User: A tryptophan stands at the end of one strand of this target, right beside a short loop that carries an aspartate. I'd like to learn what a small binder needs to hold that corner and the surfaces around it. The target is an Activator of Hsp90 ATPase homologue 1/2-like C-terminal domain-containing protein from Bacteroidota, and the binder is a 76-residue minibinder.
Target sequence: MSSEIYVEAQMLIRASIEDVFEAFINPDLTVNFWFTKSTGRLEEGETITWEWEMYDARSEVKVLQIVPNSLIKTEWGDPSSRVDYEFKKMKEGTLVIIKSYGFSQTGEDLLKIINDNTGGFTTVLDGCKAYLEHGINLNLIKDKFPKK
Starting binder sequence: MSIKEELEEIEKNVGSANLFKIERLAEKAYKKGKISKELLEKVEWMVKVATLTQMASNFIKREGKEVVEELLKALE

Predicted complex (target, then binder):
């Protein structure tokens, strides 16, 4: 077993690597499938605030590294954890792999984090696929955990 | 420490570091018949939304304070 436990979600998106990468960098695109507001593009070394207006929730994201059309490394939360985005060119499009790791929690709490984040990042990738391939905002994030 | 005592300690500084402990304590309280299913579901909703929003600190502080207060009231 590796010394580091992580969350992994992946999806083939049938679009060019340039378009898929831009969808995660440029909030004009990202708001169509994930958060609803951002203070700016993801840029290496910057801290950006994302907002999910439907939940009145804001999170700061520190951008640690950007390799164009290949890699985005981020850190967020308190205590902080990592979220890395990998982009690989495929015959039919772009494979996006989201990995999250560096959790301070252990035991049952860590299992819960892995389970919930795997579902959450899969939902983000599904929304991205719908948006880039079909021009559709499915409202997946808003509809995932409706308040009663 | 009792469930109540642990929640009282958490109340002093609600945040992402104790988010899942709040859920565990709520689950224990529910299994002992001390809180309603509706309150447990409210705690579960908070944890899921916090996770979906990358542990948004304002959300956790606001919602977490509310559910801890409700849990403590139910345990009086």
């Amino acid at each position: 077993m590796s010394s580091e436990i992580y969350v992994e979600a992946q999806m083939l998106i049938r679009a060019s690597i340039e378009d898929v990468f831009e969808a995660f960098i440029n909030p004009d695109l990202t708001v169509n499938f994930w958060f609803t507001k951002s203070t700016g593009r993801l840029e290496e070394g910057e801290t950006i605030t994302w907002e999910w207006e439907m939940y009145d929730a804001r999170s700061e994201v520190k951008v640690l590294q950007i390799v164009p059309n290949s890699l985005i490394k981020t850190e967020w939360g308190d205590p902080s954890s990592r979220v890395d985005y990998e982009f690989k060119k495929m015959k039919e499009g772009t494979l996006v792999i989201i990995k999250s790791y560096g959790f301070s929690q252990t035991g049952e709490d860590l299992l819960k984090i892995i389970n919930d984040n795997t579902g959450g990042f899969t939902t983000v990738l599904d929304g991205c696929k719908a948006y880039l391939e079909h021009g559709i905002n499915l409202n997946l994030i808003k509809d995932k955990f409706p308040k009663k | 420490m009792s469930i109540k005592e642990e929640l009282e300690e958490i109340e002093k500084n609600v945040g992402s570091a104790n988010l899942f402990k709040i859920e565990r304590l709520a689950e224990k309280a529910y299994k002992k018949g001390k809180i309603s299913k509706e309150l447990l579901e409210k705690v579960e909703w908070m944890v899921k939304v916090a996770t979906l929003t990358q542990m948004a600190s304002n959300f956790i502080k606001r919602e977490g304070k509310e559910v801890v207060e409700e849990l403590l009231k139910a345990l009086e």
What does the site look like, and how does the starting design meet it?

Advisor: The tryptophan is target Trp76, and the aspartate is Asp78. Nearby, the strand residues Asp56, Ala57 and Arg58 offer backbone polar groups and a negative charge. Farther along, Tyr55, Ile141 and Phe145 form a greasier patch, and a helix presents Asp109, Lys112 and Asp116.

In the starting design, binder helix 2 places Phe20, Glu23 and Arg24 against the target's helix. Helix 3 sends Trp45, Val49 and Leu52 to the greasy patch. The loop after it reaches Trp76, and helix 4 lies along the Asp56 strand. All of this, structures and outcomes alike, comes from computer models; no experiment has checked any of it.

User: Take the starting design as the baseline, then. The first candidate has one mutation in helix 4, Arg62 to Leu. How does it compare?

Advisor: It is predicted to bind worse, so the baseline stays. Arg62 forms a salt bridge with target Asp56, packs on it, and its side chain hydrogen-bonds to the backbone of Tyr55 and Asp56. Leu62 has no steady contact with the target, and neighboring Asn58 stops packing on Ala57. The likely reason is that leucine, uncharged and nonpolar, cannot replace arginine's pairing with an aspartate.

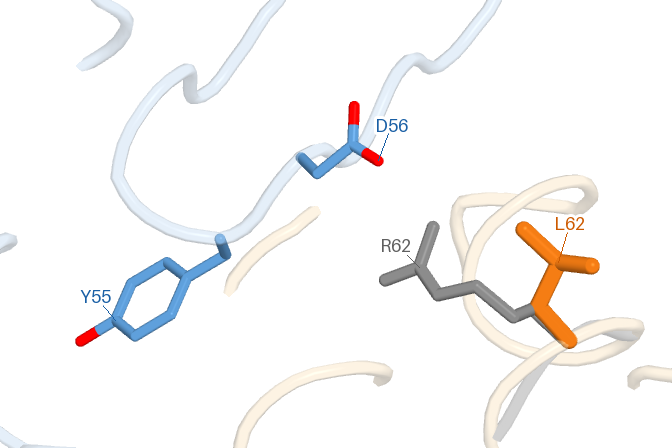
Arg62 to Leu beside target Tyr55 and Asp56, with the old side chain in gray, the new one in orange and the target's residues in blue. Each close-up shows one of several predicted models, with close polar atoms joined by dashes; the discussion ignores those that don't recur across predictions.

User: What about Val49 to His, in the middle of helix 3?

Advisor: The predicted effect is negative, and the baseline is unchanged. Val49 packs on target Tyr55 and Phe145. His49 keeps both contacts and even adds a hydrogen bond to Tyr55, but its neighbors suffer: Trp45 no longer packs on Phe145, nor Leu52 on Tyr55, and Asn58 loses Ala57. Perhaps a polar histidine suits this greasy patch less well than valine does, and one new hydrogen bond doesn't make up for it.

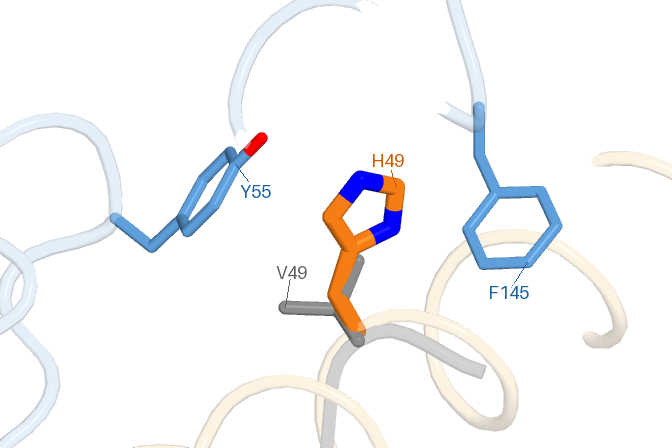
Val49 to His next to target Tyr55 and Phe145.

User: The next candidate carries two mutations side by side in helix 4: Asn58 to Tyr and Phe59 to Ala.

Advisor: Together they are computed to be strongly unfavorable, and neither is kept. In the baseline, the Asn58 side chain hydrogen-bonds to the backbone of target Asp56 and Arg58 and packs on Ala57 and Arg58, while Phe59 packs on Ala57. For the double mutant the model settles on no reliable placement, so there are no new contacts to read. The pair swaps a small polar side chain for a bulky ring and a large ring for a small methyl group, and either change could plausibly hurt. This candidate can't say which matters more.

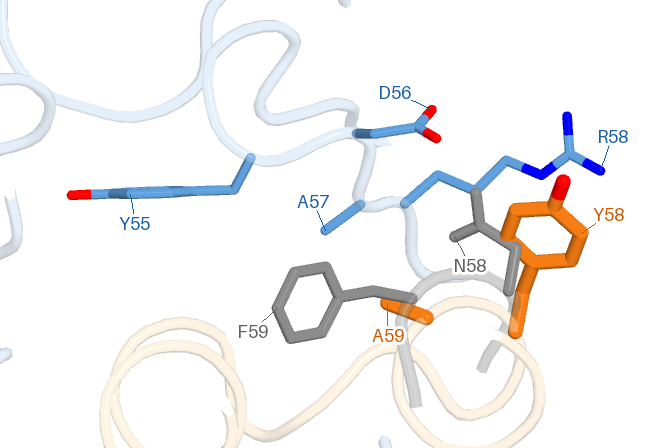
Asn58 to Tyr and Phe59 to Ala, near target Tyr55, Asp56, Ala57 and Arg58.

User: Now another pair, where the loop meets helix 4: Met55 to Gln and Ser57 to Lys.

Advisor: This candidate is expected to be a stronger binder, and it becomes the new baseline. Met55 packs on target Trp76, and Ser57 merely comes near Arg58. After the mutations, Gln55 and Lys57 both pack on Asp78. Binder Ser16 also gains packing and a hydrogen bond to the Asp78 side chain, and Glu41 now packs on Lys148. In exchange, Leu52 loses Tyr55 and Lys144, and Thr51 loses Asn117. A positive lysine close to a negative aspartate is a plausible source of the gain, but the two mutations arrive together, so their shares are unknown.

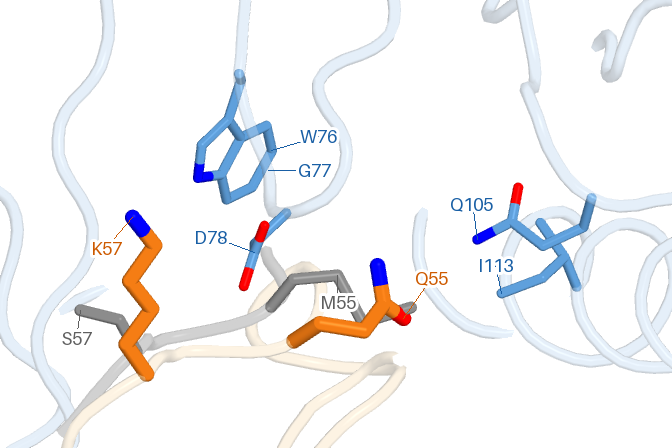
Met55 to Gln and Ser57 to Lys, with target Trp76, Gly77, Asp78, Gln105 and Ile113 drawn.

User: From that baseline, suppose Val47 in helix 3 becomes Tyr and Glu63 in helix 4 becomes Ile.

Advisor: The modelled interaction gets much weaker, and the baseline holds. That is surprising from the contacts alone. Val47 has no steady contact with the target, whereas Tyr47 packs on Lys112 and Asp116 and hydrogen-bonds to Asp116 and to the backbone of Lys112. Glu63 lies near Lys147, and Ile63 touches nothing steadily. Thr51 does lose its hydrogen bond to Asp116, but Leu52 regains Tyr55. The contacts don't account for so large a drop, and the two mutations can't be told apart.

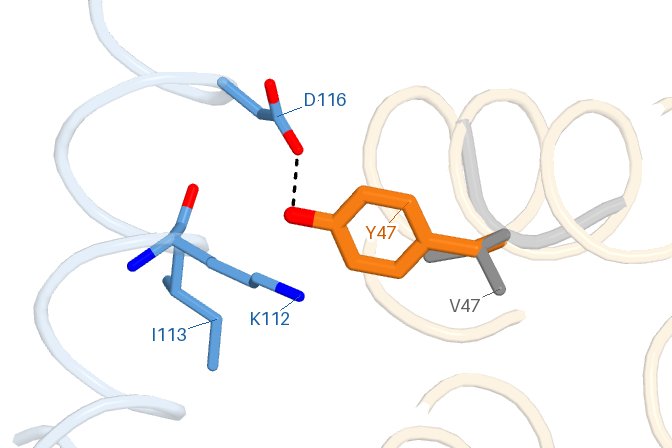
Val47 to Tyr facing target Lys112, Ile113 and Asp116.

User: Phe59 comes up again, this time alone, as Phe59 to Leu.

Advisor: It is computed to be unfavorable, so Phe59 remains. In the current baseline that ring packs on both target Tyr55 and Ala57; Leu59 reaches only Ala57. Leucine is still greasy, but it is smaller and has no aromatic ring, which may be why the contact with Tyr55 goes.

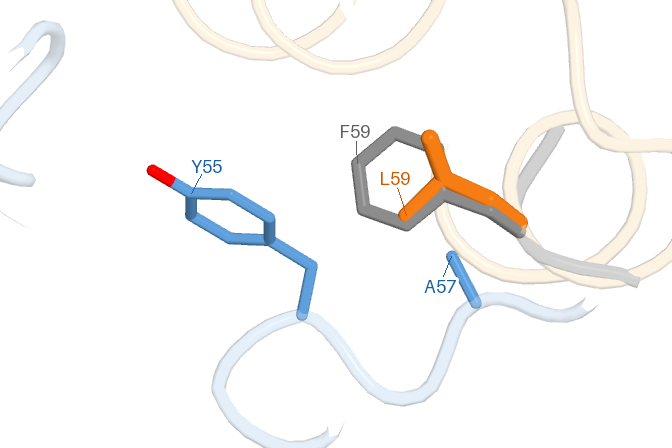
Phe59 to Leu beside target Tyr55 and Ala57.

User: And a candidate with Glu41 to Arg in helix 3 plus Asn58 to Ser in helix 4?

Advisor: This one is expected to be a weaker binder and is set aside. Glu41 packs on target Lys148 and forms a salt bridge with it; Arg41 only skims that lysine, as might be expected when two positive charges meet. Asn58 loses its side-chain hydrogen bonds to the backbone of Asp56 and Arg58, and the shorter Ser58 makes only slight contact with Arg58. Leu52 picks up Tyr55 again, without rescuing the prediction. Both positions lose something, so the blame can't be divided.

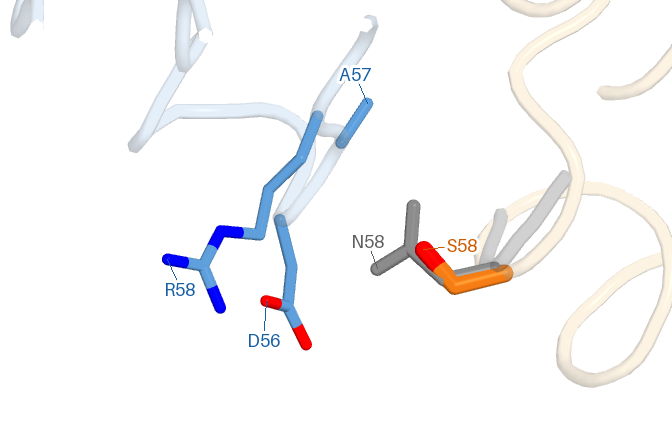
Asn58 to Ser near target Asp56, Ala57 and Arg58.

User: Here is a subtle one: Gln55 to Glu, in the loop.

Advisor: The predicted effect is strongly negative, and Gln55 stays. The two side chains are nearly the same size, but glutamate carries a negative charge. Gln55 packs on target Asp78, which is negative too, so repulsion is a reasonable guess. It remains a guess, because the model finds no dependable pose for Glu55 and shows no contacts to confirm it.

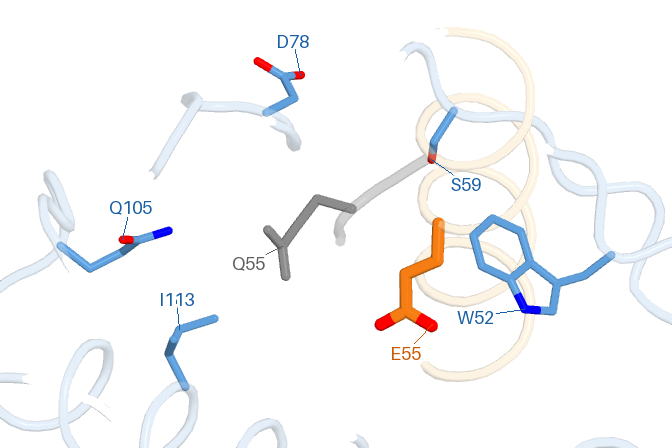
Gln55 to Glu, laid onto the earlier design's pose, with target Trp52, Ser59, Asp78, Gln105 and Ile113 drawn.

User: Next, two neighbors at the start of helix 4 change at once: Lys57 to Val and Asn58 to Arg.

Advisor: The pair is predicted to bind far worse, leaving the baseline as it was. Lys57 packs on target Asp78, and the Asn58 side chain hydrogen-bonds to the backbone of Asp56 and Arg58. With both replaced, the binder is no longer placed with any certainty. Valine removes a positive charge near Asp78, while arginine brings one close to target Arg58, so both mutations are under suspicion and neither can be singled out.

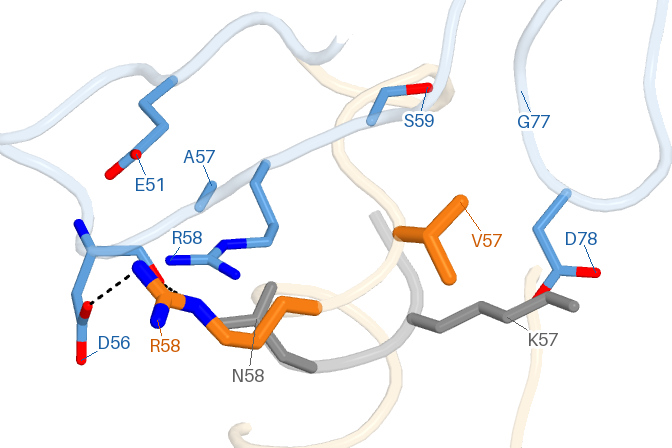
Lys57 to Val and Asn58 to Arg, around target Glu51, Asp56, Ala57, Arg58, Ser59, Gly77 and Asp78.

User: Lys48 to Arg in helix 3 keeps the positive charge. Does the binder notice?

Advisor: Very much so: the modelled interaction gets far weaker, and Lys48 is retained. Lys48 packs on target Phe145. Arg48 has the same charge and a bulkier end, yet the model offers no trustworthy pose for it. Nothing in the contacts explains why such a mild swap costs so much.

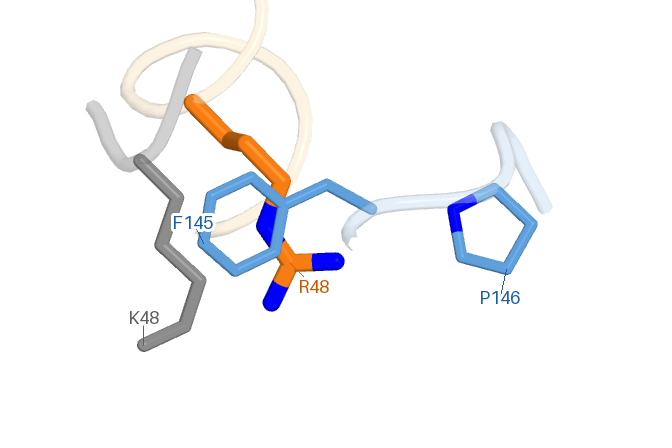
Lys48 to Arg, laid onto the earlier design's pose, near target Phe145 and Pro146.

User: Back to the loop, with Gln54 to Gly.

Advisor: This mutation is computed to be favorable, and the candidate becomes the new baseline. Gln54 packs on target Trp76 and shares a backbone-to-backbone hydrogen bond with Asp78. Gly54 gives up the packing but keeps that bond, which needs no side chain. Ala56 now packs on Ala57, while Gln55 lets go of Asp78. On paper the trade looks about even, so the contacts don't fully explain the improvement.

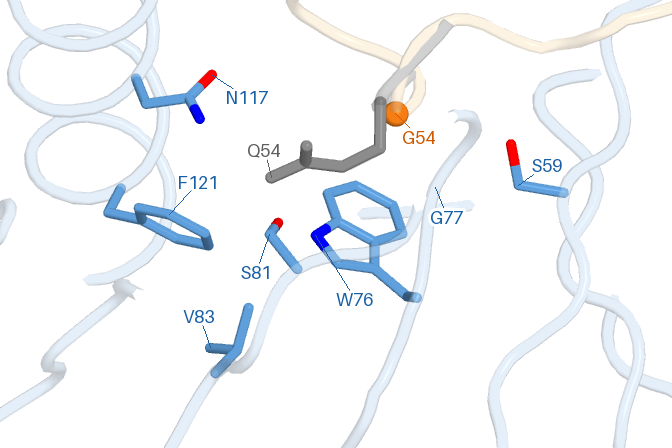
Gln54 to Gly, with target Ser59, Trp76, Gly77, Ser81, Val83, Asn117 and Phe121 drawn.

User: With Gly54 in place, what does Thr51 to Ile do in helix 3?

Advisor: Hardly anything: the predicted effect is neutral, and the baseline keeps Thr51. Thr51 packs on target Asp116 and hydrogen-bonds to it. Ile51 loses the hydrogen bond but packs on Lys112, Ile113 and Asp116. Elsewhere, Lys57 gains a salt bridge with Asp78, while Ser16 and Gly54 lose their contacts with that same residue. Greasy contact may simply be standing in for polar contact here.

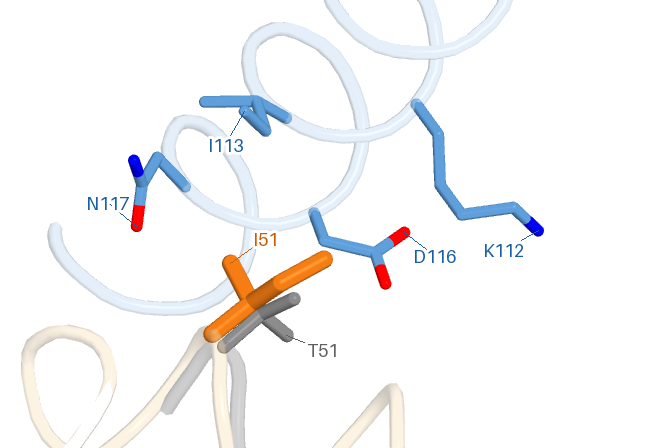
Thr51 to Ile against target Lys112, Ile113, Asp116 and Asn117.

User: Then a double mutation: Ala56 to Trp in the loop and Lys57 to His just after it.

Advisor: The pair is expected to be a much weaker binder and goes no further. Ala56 packs on target Ala57 and Arg58, but Trp56 only grazes Ser59. His57 does hydrogen-bond to Asp78, where Lys57 had packed. Ser16, however, loses Asp78 altogether, and Asn58 loses its bond to the backbone of Asp56. Tryptophan may be too large for a spot that alanine fills, though the histidine could share the blame.

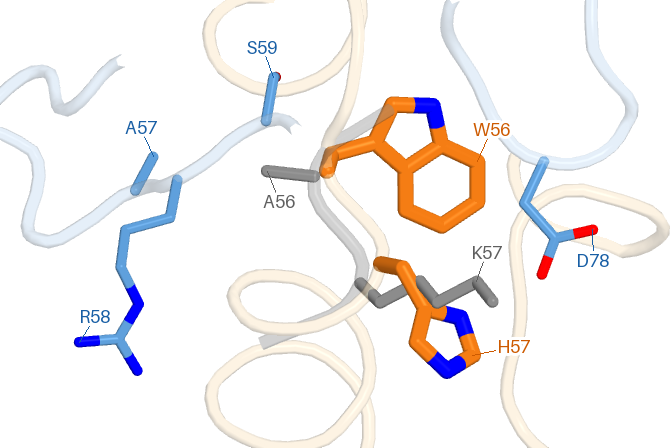
Ala56 to Trp and Lys57 to His, near target Ala57, Arg58, Ser59 and Asp78.

User: How about Lys57 to Asn combined with Arg62 to Leu?

Advisor: Together they are computed to be highly unfavorable, and the baseline stands. Asn57 hydrogen-bonds to target Asp78 but lacks lysine's charge. Leu62 again leaves Asp56 without its salt bridge and makes no steady contact. Ser16 also loses Asp78, and Phe59 loses Tyr55, against a single gain, Leu52 on Lys144. Since Arg62 to Leu alone is predicted to hurt the starting design, it probably contributes here; what Asn57 adds is unclear.

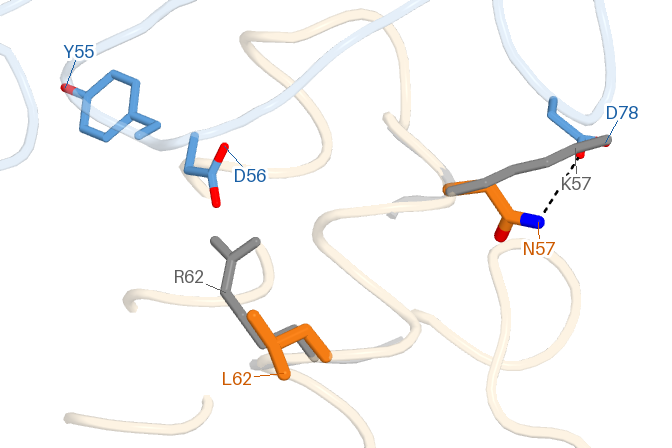
Lys57 to Asn and Arg62 to Leu, with target Tyr55, Asp56 and Asp78.

User: Glu69 to Arg is farther along helix 4. Does it matter there?

Advisor: It does in the prediction, which is for worse binding, so Glu69 stays. Neither side chain has a steady contact with the target. The changes appear at a distance: Lys57 gains a salt bridge with Asp78, Ser16 loses its contacts there, and Thr51 loses its hydrogen bond to Asp116. Why a mutation off the interface should do this isn't clear from the contacts.

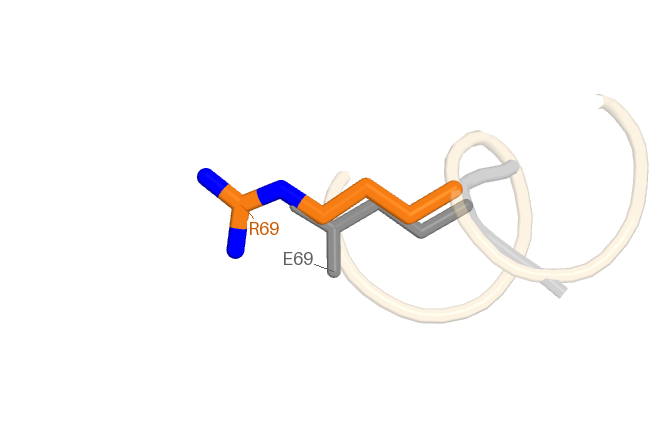
Glu69 to Arg, at a point where no target residue is close enough to be drawn.

User: And Arg62 once more, now to Tyr?

Advisor: The modelled interaction gets weaker, and the baseline keeps Arg62. Tyr62 makes no steady contact, so the salt bridge with target Asp56 and the hydrogen bonds to the backbone of Tyr55 and Asp56 all disappear. Lys57 gains a salt bridge with Asp78 and Leu52 packs on Lys144, but Ser16 loses Asp78 and Thr51 its bond to Asp116. Tyrosine is large and can hydrogen-bond, yet it has no positive charge to offer Asp56, which fits the result with leucine.

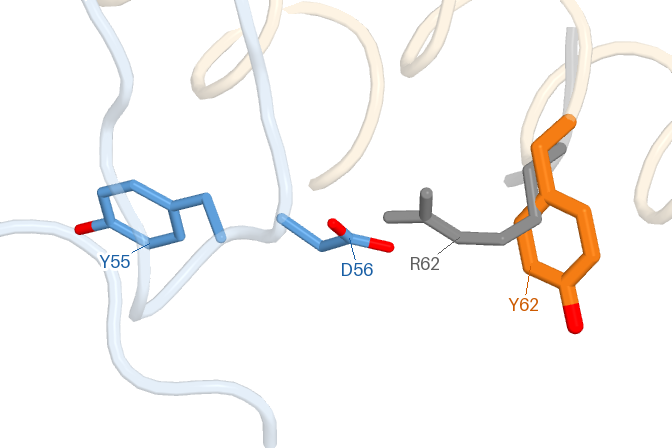
Arg62 to Tyr beside target Tyr55 and Asp56.

User: So which design comes out best overall?

Advisor: The one carrying Gln54 to Gly, Met55 to Gln and Ser57 to Lys. It is predicted to bind far better than the starting design, with a confidently modelled interface.
Final binder sequence: MSIKEELEEIEKNVGSANLFKIERLAEKAYKKGKISKELLEKVEWMVKVATLTGQAKNFIKREGKEVVEELLKALE

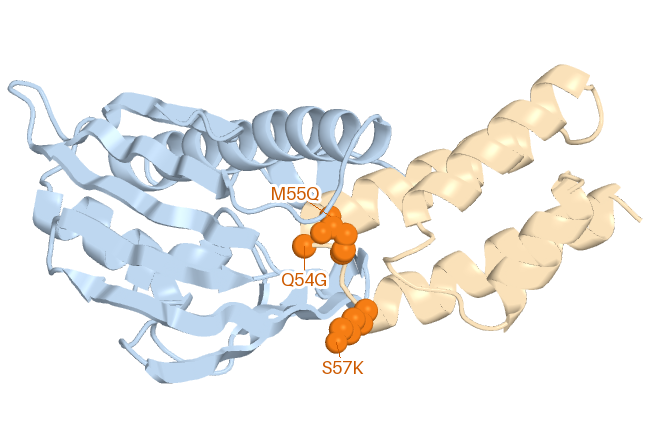
The whole final complex, with the target in pale blue, the binder in pale orange and the side chains that differ from the start as orange spheres.

User: What, then, does this target want from a binder?

Advisor: The predictions favor a positive side chain opposite target Asp56: Arg62 does that job, and neither leucine nor tyrosine replaces it. Beside it, they favor a large aromatic at 59, since leucine alone is weaker, and asparagine at 58, though every alternative there was tried alongside another mutation.

Around Asp78, they favor glycine at 54, and glutamine rather than glutamate at 55. Lysine at 57 looks suitable, but with less certainty, because it arrives with Gln55 and its replacements are all tested in pairs. A small residue at 56 seems wise, with the same caution.

Facing the greasy patch of Tyr55 and Phe145, valine at 49 is preferred to histidine, and lysine at 48 to arginine, for reasons the contacts don't show. Position 51 tolerates threonine or isoleucine about equally. Phe20, Glu23, Arg24 and Trp45 also make steady modelled contacts, but no mutation tests them.

What to avoid is added negative charge beside Asp78, loss of the positive charge at Asp56 and, more tentatively, positive charge near Lys148. The tyrosine at 47, tried with a second mutation, adds a warning: new contacts alone don't guarantee a better prediction.